User: The target is a DSBA-like thioredoxin domain-containing protein from Chloroflexota: MGTQNMKQVKIDIFADYACPFVFNAYMWLSKIKNHYGDNLNIKWKSFLLDTKDVNFDWKNPETLSSNRSLMSLIAAKAAKRQGEDLFQRYHDKLLISRNSQIKRIRLNDKPTLIRLANECDLDLNQFEVDLNSEQIIDEVSSDHNEAVNKFGIFGTPTFVFENGNSIYLKTFIPTEQNATKSFEHFLSISKDCSFIGEMKRPQPPWPSGYDV

The starting binder is a nanobody, numbered sequentially like the target: QVQLVESGGGLVQAGGSLRLSCAASGRTSSIIIMGWFRQAPGKEREFVAAILLEVGITYYADSVKGRFTISRDNAKNTVYLQMNSLKPEDTAVYYCAASPSLGPTKRKPENYDYWGQGTQVTVSS

A model of the two together, with the target as the first chain:
């Protein structure tokens, strides 16, 4: 019986909270955290699915109020200003609340985003200040522009590995028993097999979303 | 902030069934996960099962998989643990736990913020 050296796994994930496949990837990762412990390092980066043109105006007040998910990306960056632990709480809360089987939240509803911050014990005064910060908007647009200009990213979730390779992934949530082994296969193929440009399961039938 | 009250424990013969309940009150909107742990005399508290309340995703310890089922009734802020095919090895105090975050692992007691007082389950041979 051989043993493998456990190495650090560093991944940047470009994500939009509007994307159900971002939630599915988040749930896959949550099922493998126990196996990897501190050896799995995920950096969540912003990518806005609903951009209309090359000269998208990130700071236009009409854009901020009407875009389906931009305010939620800003809210996540605002939470990150209060530390990684509070960011992770807020990130979890956003994804879970957006994908609720009871009542899904709207990602552009500022009162809802503030309520979630309260439920995560964020400093609400600072959070509201940061929600209106042009510097925070710049952080969101910087992530998005990196995704597009450096990696050619067109959708979410997209995984970027430390060797610079990237893969756009549409998946459903594996069972806990399958989660770790399938993730290791995903890493081996997606990180190291750059000759594979695209794989797609033909439509339909598609498996259902949870625990398939 | 959040209070958890377990019920449903008792004495049962091997092969029997019990259903545990955990009712949450207080600041329940902050909770995203609830679960069950158990502690036999002289042993450490061990993970049994957990459920993500809003999305219904469940987790089980290998020792109970296929025999125990965790479920929730969000209208009552209550989770249940249906325990079937009980064995003497299942004898323990069962504790309800809850957390506002998913944490690095749902299987460790230190990742849960709130705890009930426990309910005794005794399985006679």
């Amino acid at each position: 019986m051989g043993t493998q050296n456990m190495k650090q796994v560093k991944i940047d994930i470009f994500a939009d909270y509007a994307c159900p496949f971002v939630f599915n990837a988040y749930m896959w990762l949550s099922k493998i955290k126990n196996h990897y412990g501190d050896n799995l390092n995920i950096k969540w980066k912003s990518f806005l699915l609903d951009t209309k043109d090359v000269n998208f105006d990130w700071k236009n007040p009409e854009t901020l109020s009407s875009n389906r998910s931009l305010m939620s990306l800003i809210a996540a960056k605002a939470a990150k200003r209060q530390g990684e632990d509070l960011f992770q709480r807020y990130h979890d809360k956003l994804l879970i609340s957006r994908n609720s089987q009871i009542k899904r939240i709207r990602l552009n509803d500022k009162p809802t985003l503030i309520r979630l911050a309260n439920e995560c014990d964020l400093d609400l005064n600072q959070f509201e200040v940061d929600l209106n910060s042009e510097q925070i908007i710049d952080e969101v647009s910087s992530d998005h522009n990196e995704a597009v200009n450096k990696f050619g990213i067109f959708g979410t979730p997209t995984f970027v590995f430390e060797n610079g390779n990237s893969i756009y992934l549409k998946t459903f949530i594996p069972t806990e028993q399958n989660a770790t082994k399938s993730f290791e296969h995903f890493l081996s193929i997606s990180k190291d097999c750059s000759f594979i440009g695209e794989m797609k399961r033909p439509q339909p039938p598609w498996p259902s979303g949870y625990d398939v | 902030q959040v209070q958890l009250v377990e019920s449903g424990g008792g004495l049962v013969q091997a092969g029997g069934s019990l259903r545990l309940s955990c009712a949450a009150s207080g600041r329940t909107s902050s909770i995203i996960i609830m679960g069950w742990f158990r502690q036999a005399p002289g042993k450490e508290r061990e993970f049994v099962a957990a459920i993500l309340l809003e999305v219904g995703i469940t987790y089980y310890a290998d020792s109970v998989k296929g025999r125990f089922t965790i479920s929730r009734d969000n209208a009552k802020n209550t989770v249940y643990l249906q325990m079937n095919s009980l064995k003497p090895e299942d004898t323990a105090v069962y504790y309800c736990a809850a957390s506002p975050s998913l944490g690095p692992t749902k299987r460790k007691p230190e990742n849960y913020d709130y705890w009930g007082q426990g309910t005794q389950v005794t399985v006679s041979s």

Where does it sit?

Expert: The structures and binding outcomes here all come from computational prediction, not measurement. The site is largely helical, with a hydrophobic patch (target F23, M27, I96), charged residues (R89, D92, K93, E119) and a loop (S100 to I102). The binder's CDR1 lies by target K93 and E119, CDR2 covers the patch and loop, and CDR3 reaches R89, D92 and N34.

User: What does S29H+E54V+V55T do to the binder?

Expert: Predicted affinity falls sharply, and no reliable pose emerges. Binder S29 originally hydrogen-bonds to target K93 and E119, E54 to S100 and the Q101 backbone, and V55 rests against F23 and N99. Valine cannot make side-chain hydrogen bonds and threonine brings a hydroxyl toward F23, so either may contribute. The start remains the running best.

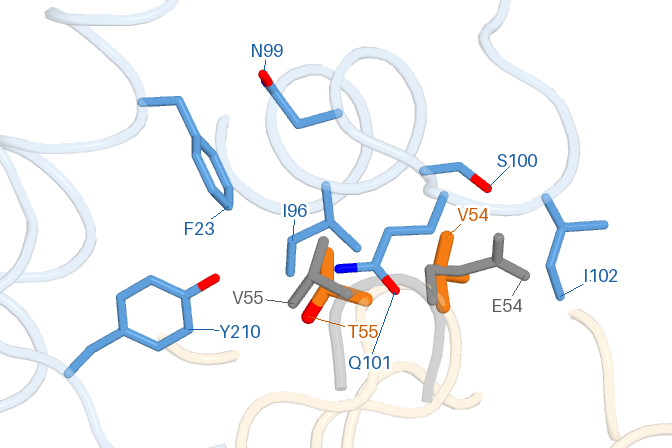
E54V+V55T near target F23, N99 and S100, with old side chains gray, new ones orange and target residues blue. Here and below, any dashes link polar atoms that lie close in one sampled model; the discussion ignores those that don't recur across predictions.

User: What about E54D+L102Y+G103S?

Expert: It ranks far worse, with no dependable pose. Aspartate keeps the charge of binder E54 but may be too short to reach target S100. The other changes add bulk where the backbone of binder L102 bonds to target D92, so the cause is unresolved.

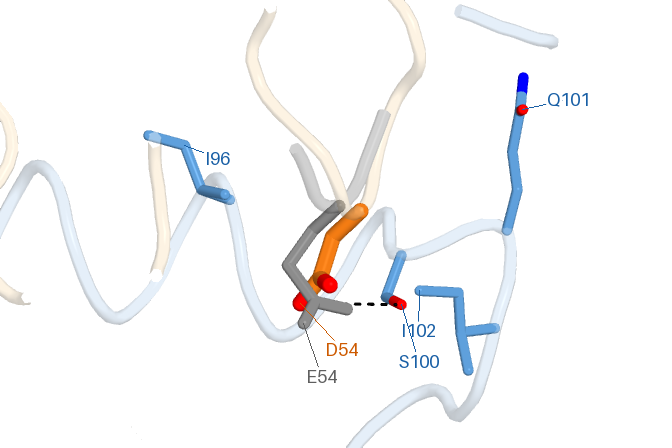
E54D beside target I96, S100 and Q101.

User: And R27H+E54Q+L102V?

Expert: This is predicted to destabilize the complex. Binder H27 loses arginine's salt bridge to target D121 and hydrogen bond to the N118 backbone. Binder V102 touches target D92 without the former backbone bond, and the bond to target K93 passes from binder S29 to S30. Binder Q54 preserves glutamate's contacts, making it the least likely cause.

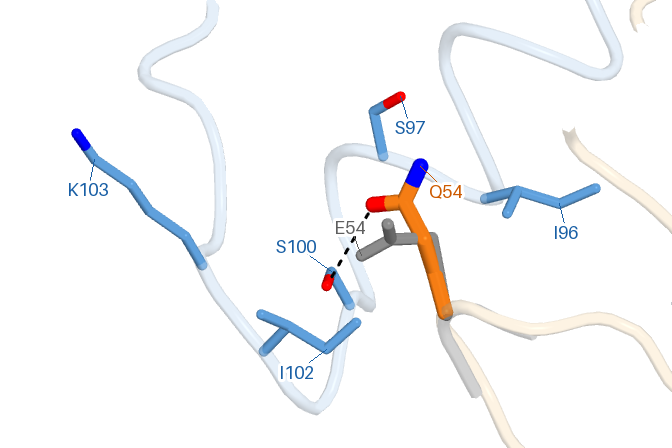
E54Q beside target I96, S100 and I102.

User: How does L52F+T105V fare?

Expert: It is computed to be unfavorable, and its pose is uncertain. Binder L52 sits against target M27, where a ring may not fit. Valine mimics the shape of binder T105 but lacks a hydroxyl to bond with target N34.

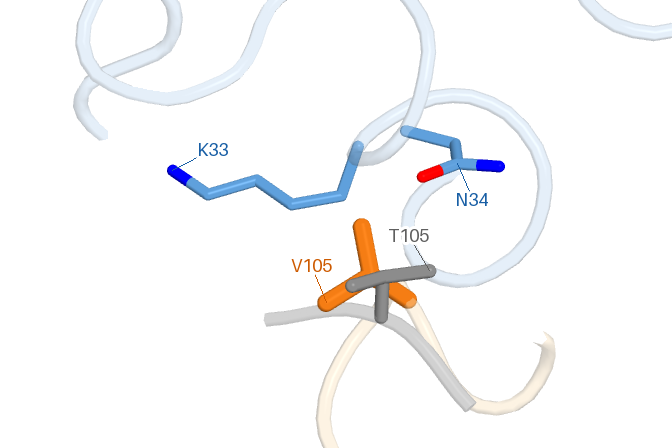
T105V beside target K33 and N34.

User: What happens with S29I+E54Y+L102Y?

Expert: Predicted affinity drops steeply, without a trustworthy pose. Larger side chains replace binder residues that hydrogen-bond to target K93, S100 and D92. Crowding is plausible, but cannot be assigned to any one position.

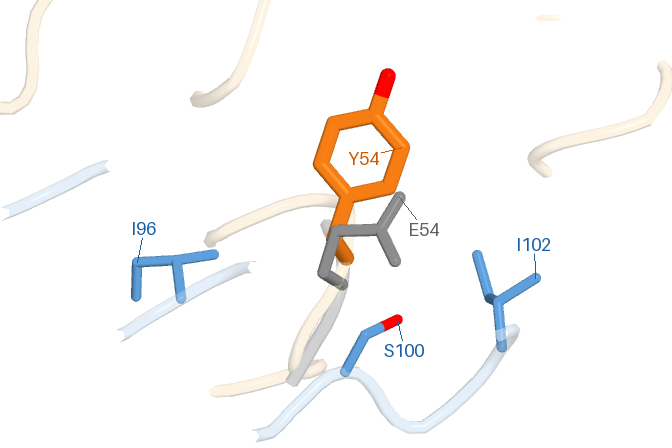
E54Y beside target I96, S100 and I102.

User: And S29P+E54Q?

Expert: The pair ranks about level with the running best and is not kept. Binder P29 retains the backbone bond to target K93 while losing serine's bond to E119, which therefore seems dispensable. Binder Q54 again matches glutamate's contacts, suggesting that reach and hydrogen bonding matter more there than charge. Binder V55 slips off target N99.

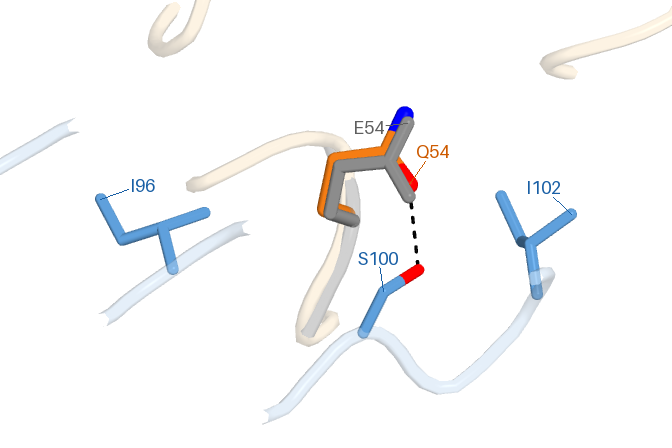
E54Q with target I96, S100 and I102 around it.

User: What does R27Y+S30Y+L102H give?

Expert: It is computed to be strongly unfavorable, and the binder finds no settled pose. Tyrosine cannot reproduce binder R27's salt bridge to target D121. Rings also replace binder S30, which only grazes target K93 and E119, and binder L102 beside target D92. Lost charge, added bulk or polarity could each matter.

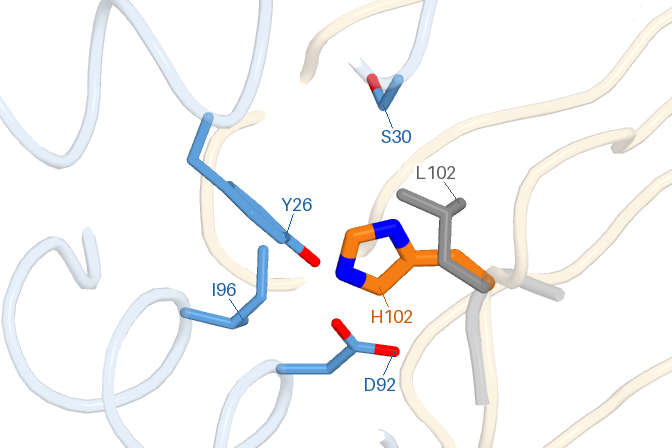
L102H overlaid on the earlier design's pose, near target Y26, D92 and I96.

User: How about L102F+D113E?

Expert: Predicted affinity is essentially unchanged, so the start stays. Binder F102 keeps the backbone bond to target D92 and adds packing against target Y26, M27 and S30. Binder E113 preserves aspartate's salt bridge to target R89. A ring thus fits at binder position 102, although the extra contact brings no evident gain.

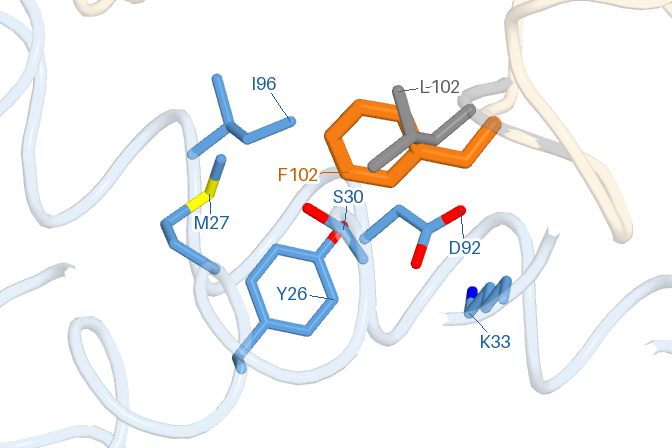
L102F beside target Y26, M27, S30 and D92.

User: What comes of S30G+I32D+L102V?

Expert: The design ranks much worse, with no credible pose. Binder I32 only brushes target D92 and K93, but aspartate there would put a negative charge near D92. Glycine may loosen CDR1, and L102V already accompanies a lost backbone bond in step 3.

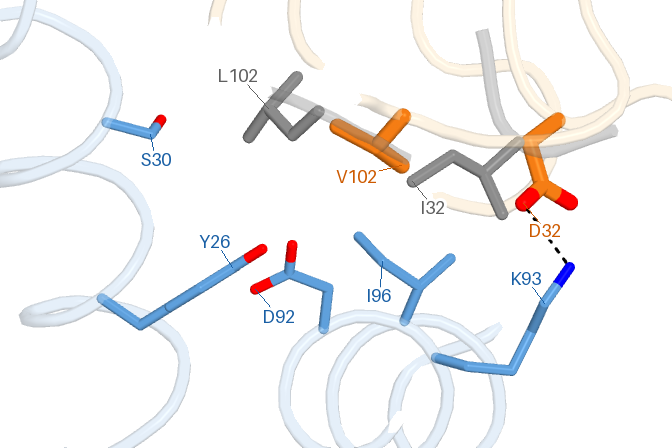
L102V+I32D near target D92, K93 and I96.

User: And I32A+G56A?

Expert: The computed effect is neutral, and neither change is kept. Binder A32 loses its light touch on the target, while A56 skims target Q101 as glycine does. Elsewhere, binder R27 releases target N118 and D121, and S29 loses its bond to K93. Binder T58, K65 and L102 gain contacts with target K31, E176 and I96 respectively, which may compensate.

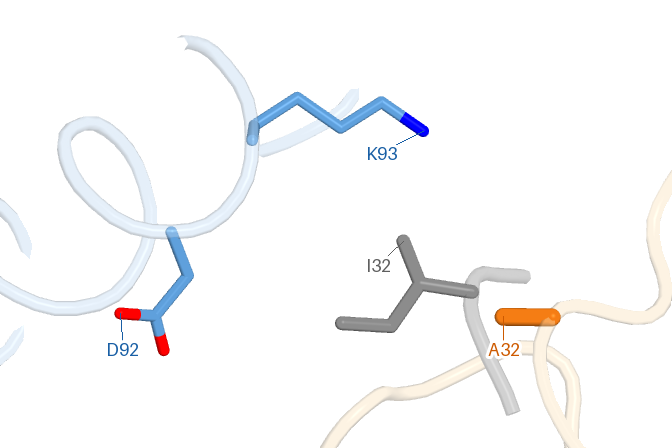
I32A beside target D92 and K93.

User: What is the effect of S30N+Y59H+T105Q?

Expert: Predicted affinity falls, and the pose is unreliable. Binder Y59 lies against target K31, and histidine offers that lysine's long chain less surface. Glutamine may overshoot the hydrogen bond from binder T105 to target N34. The S30N change cannot be separated from these.

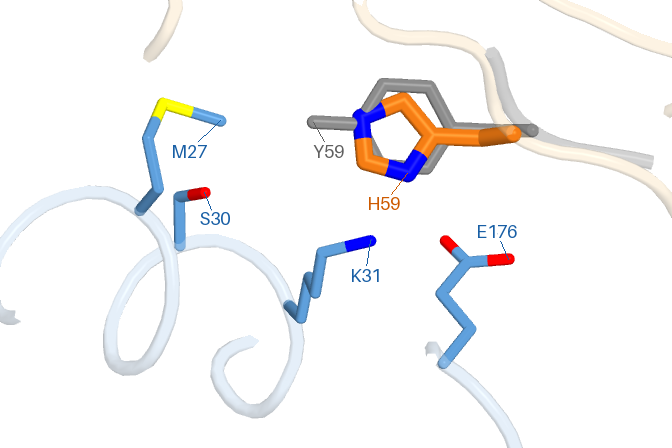
Y59H near target M27, S30 and K31.

User: How does S29A+V55I+P104V compare?

Expert: It ranks about the same and is set aside. Binder A29 keeps the backbone bond to target K93 and now packs against E119. Binder I55 extends valine's contacts to target I96 and Y210, while V104, like proline, hardly meets the target. Possibly offsetting the added packing, binder I57 leaves target M27 and binder R72 loses its bond to target Q101.

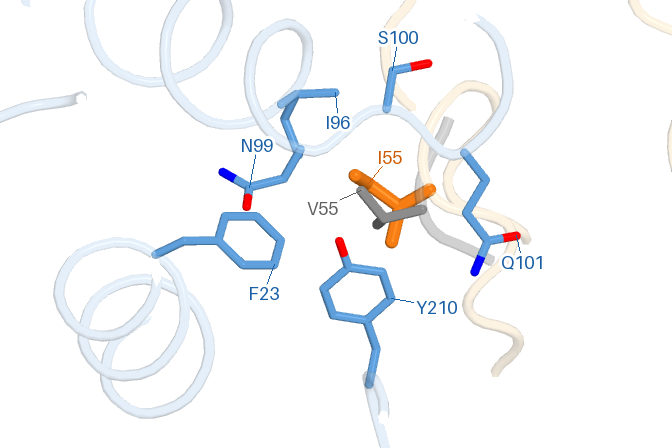
V55I among target F23, I96, N99 and Y210.

User: And V55A+D113N?

Expert: These are predicted to destabilize the complex severely, leaving no convincing pose. Alanine offers less surface than binder V55 to target F23 and N99, and asparagine removes the charge that pairs binder D113 with target R89. Either loss could matter, since the tolerated I55 and E113 preserve those features.

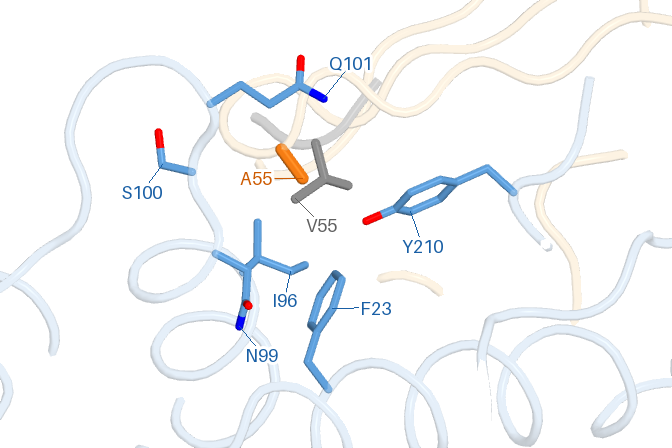
V55A near target F23, I96 and N99.

User: What does P100R+S101A do?

Expert: Predicted affinity holds roughly steady, so the start remains the running best. Binder P100 scarcely reaches target R89, whereas arginine packs against it and forms a salt bridge with target D121. Bringing like charges together may offset that gain. Binder A101, like serine, only grazes target R89 and D92.

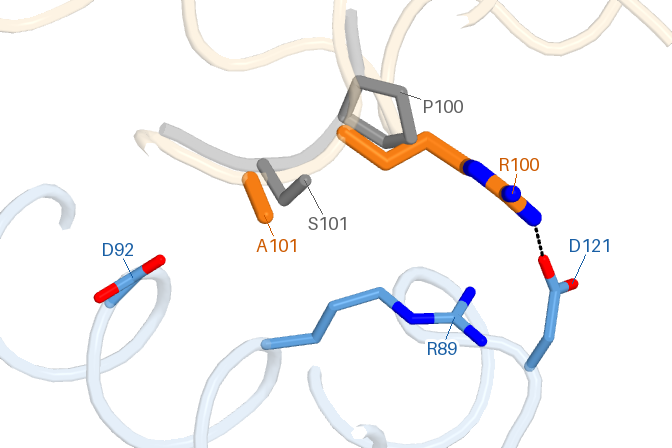
P100R+S101A near target R89, D92 and D121.

User: What about G56R+I57F+S101K?

Expert: This ranks far worse, and no pose is well supported. Arginine adds bulk beside target Q101, phenylalanine may disturb the fit of binder I57 against target M27 and Y210, and lysine puts positive charge near target R89. The step does not distinguish these explanations.

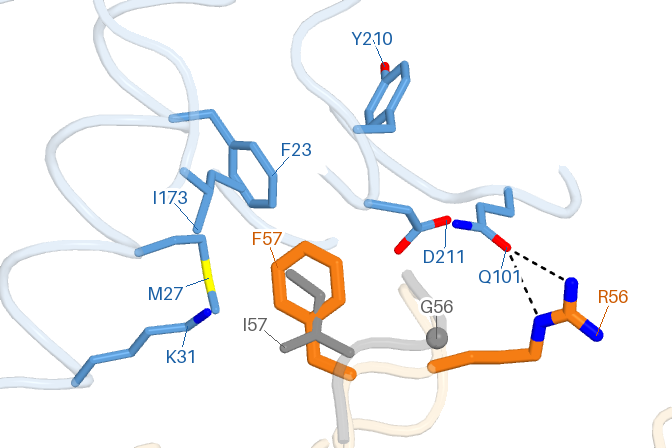
I57F+G56R near target M27, Q101 and Y210.

User: And R27H+I32R+I57D?

Expert: The combination is computed to be highly unfavorable, with the pose left undetermined. Aspartate replaces the hydrophobic contact of binder I57 with a charge beside target M27, a likely penalty. Binder R32 could crowd or repel target K93, and R27H removes the charge that pairs with target D121.

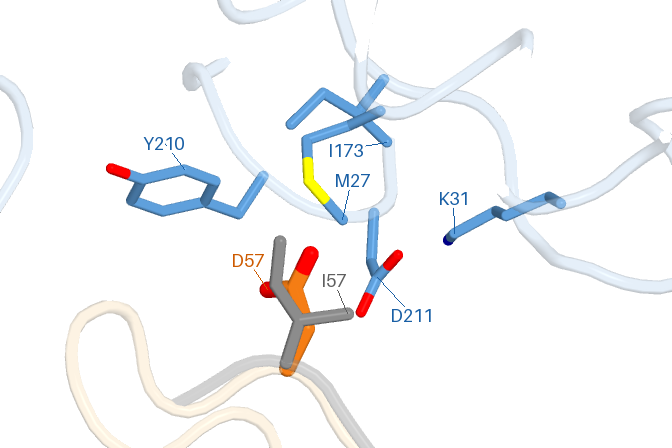
I57D overlaid on the earlier design's pose, near target M27, K31 and Y210.

User: How does P100R+K106V fare?

Expert: Predicted affinity rises sharply, and this becomes the running best, carrying both changes forward. Binder R100 again packs against target R89, despite their like charges, and pairs with D121. Binder V106 gives up lysine's hydrogen bond to the backbone of target S30 and makes no lasting contact. The contacts do not explain so large a gain. Since P100R is neutral alongside S101A, K106V may contribute, perhaps by removing positive charge near target K31 and K33, but neither change is tested alone.

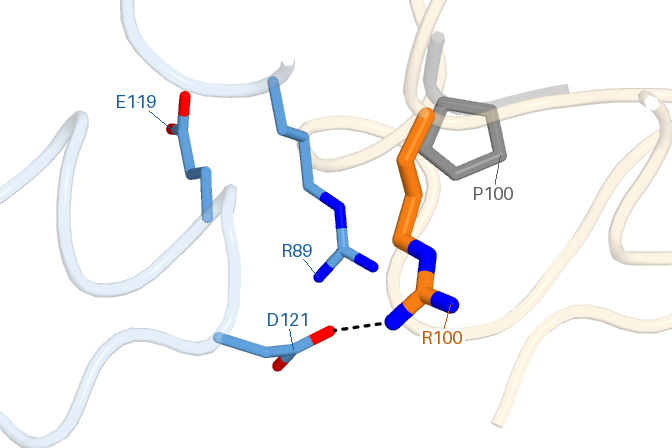
P100R near target R89, E119 and D121.

User: What does E54Q+T105A+R107I do on that background?

Expert: It is predicted to stabilize the complex further, and all these changes join the running best. Binder I107 trades arginine's salt bridge to target E176 for a backbone hydrogen bond to N34, still packing against N34. Binder T105 only brushes target N34 on this background, so alanine probably sacrifices little. Binder Q54 keeps glutamate's contacts, while V55 gains target I96 and T58 a backbone bond to K31. No single change can take the credit.

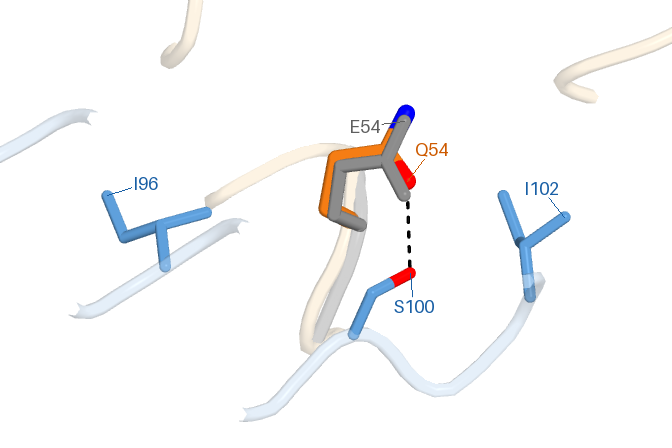
E54Q next to target I96, S100 and I102.

User: Which design is best overall, and what does this target want?

Expert: The best carries E54Q+P100R+T105A+K106V+R107I and ranks far better than the start, with a confidently predicted interface: QVQLVESGGGLVQAGGSLRLSCAASGRTSSIIIMGWFRQAPGKEREFVAAILLQVGITYYADSVKGRFTISRDNAKNTVYLQMNSLKPEDTAVYYCAASRSLGPAVIKPENYDYWGQGTQVTVSS

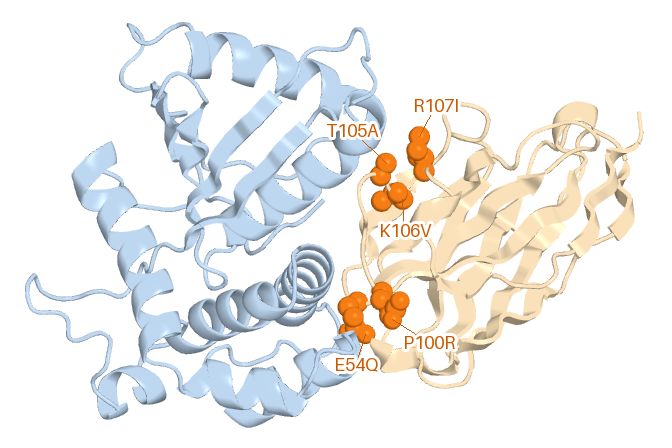
The whole final complex, target pale blue and binder pale orange, with side chains that differ from the start as orange spheres.

The predictions favor a hydrophobic CDR2 face, with binder L52, I57 and valine or isoleucine at 55 covering target F23, M27 and I96, and binder Y59 against target K31. Binder position 54 suits glutamine or glutamate, long and polar enough to bond with target S100. Backbone bonds to target K93 and D92 go with a compact residue at binder position 29 and leucine or phenylalanine at 102.

In the best design, binder R27 and R100 both pair with target D121, and an acid remains at binder position 113. Small or aliphatic side chains at binder positions 105 to 107 are favored in combination with R100.

The predictions argue against charge at binder position 32 or 57, a smaller or polar residue at 55, a shorter or aromatic one at 54, and rings at 52 or 57. These warnings come from combined changes, so each is an inference.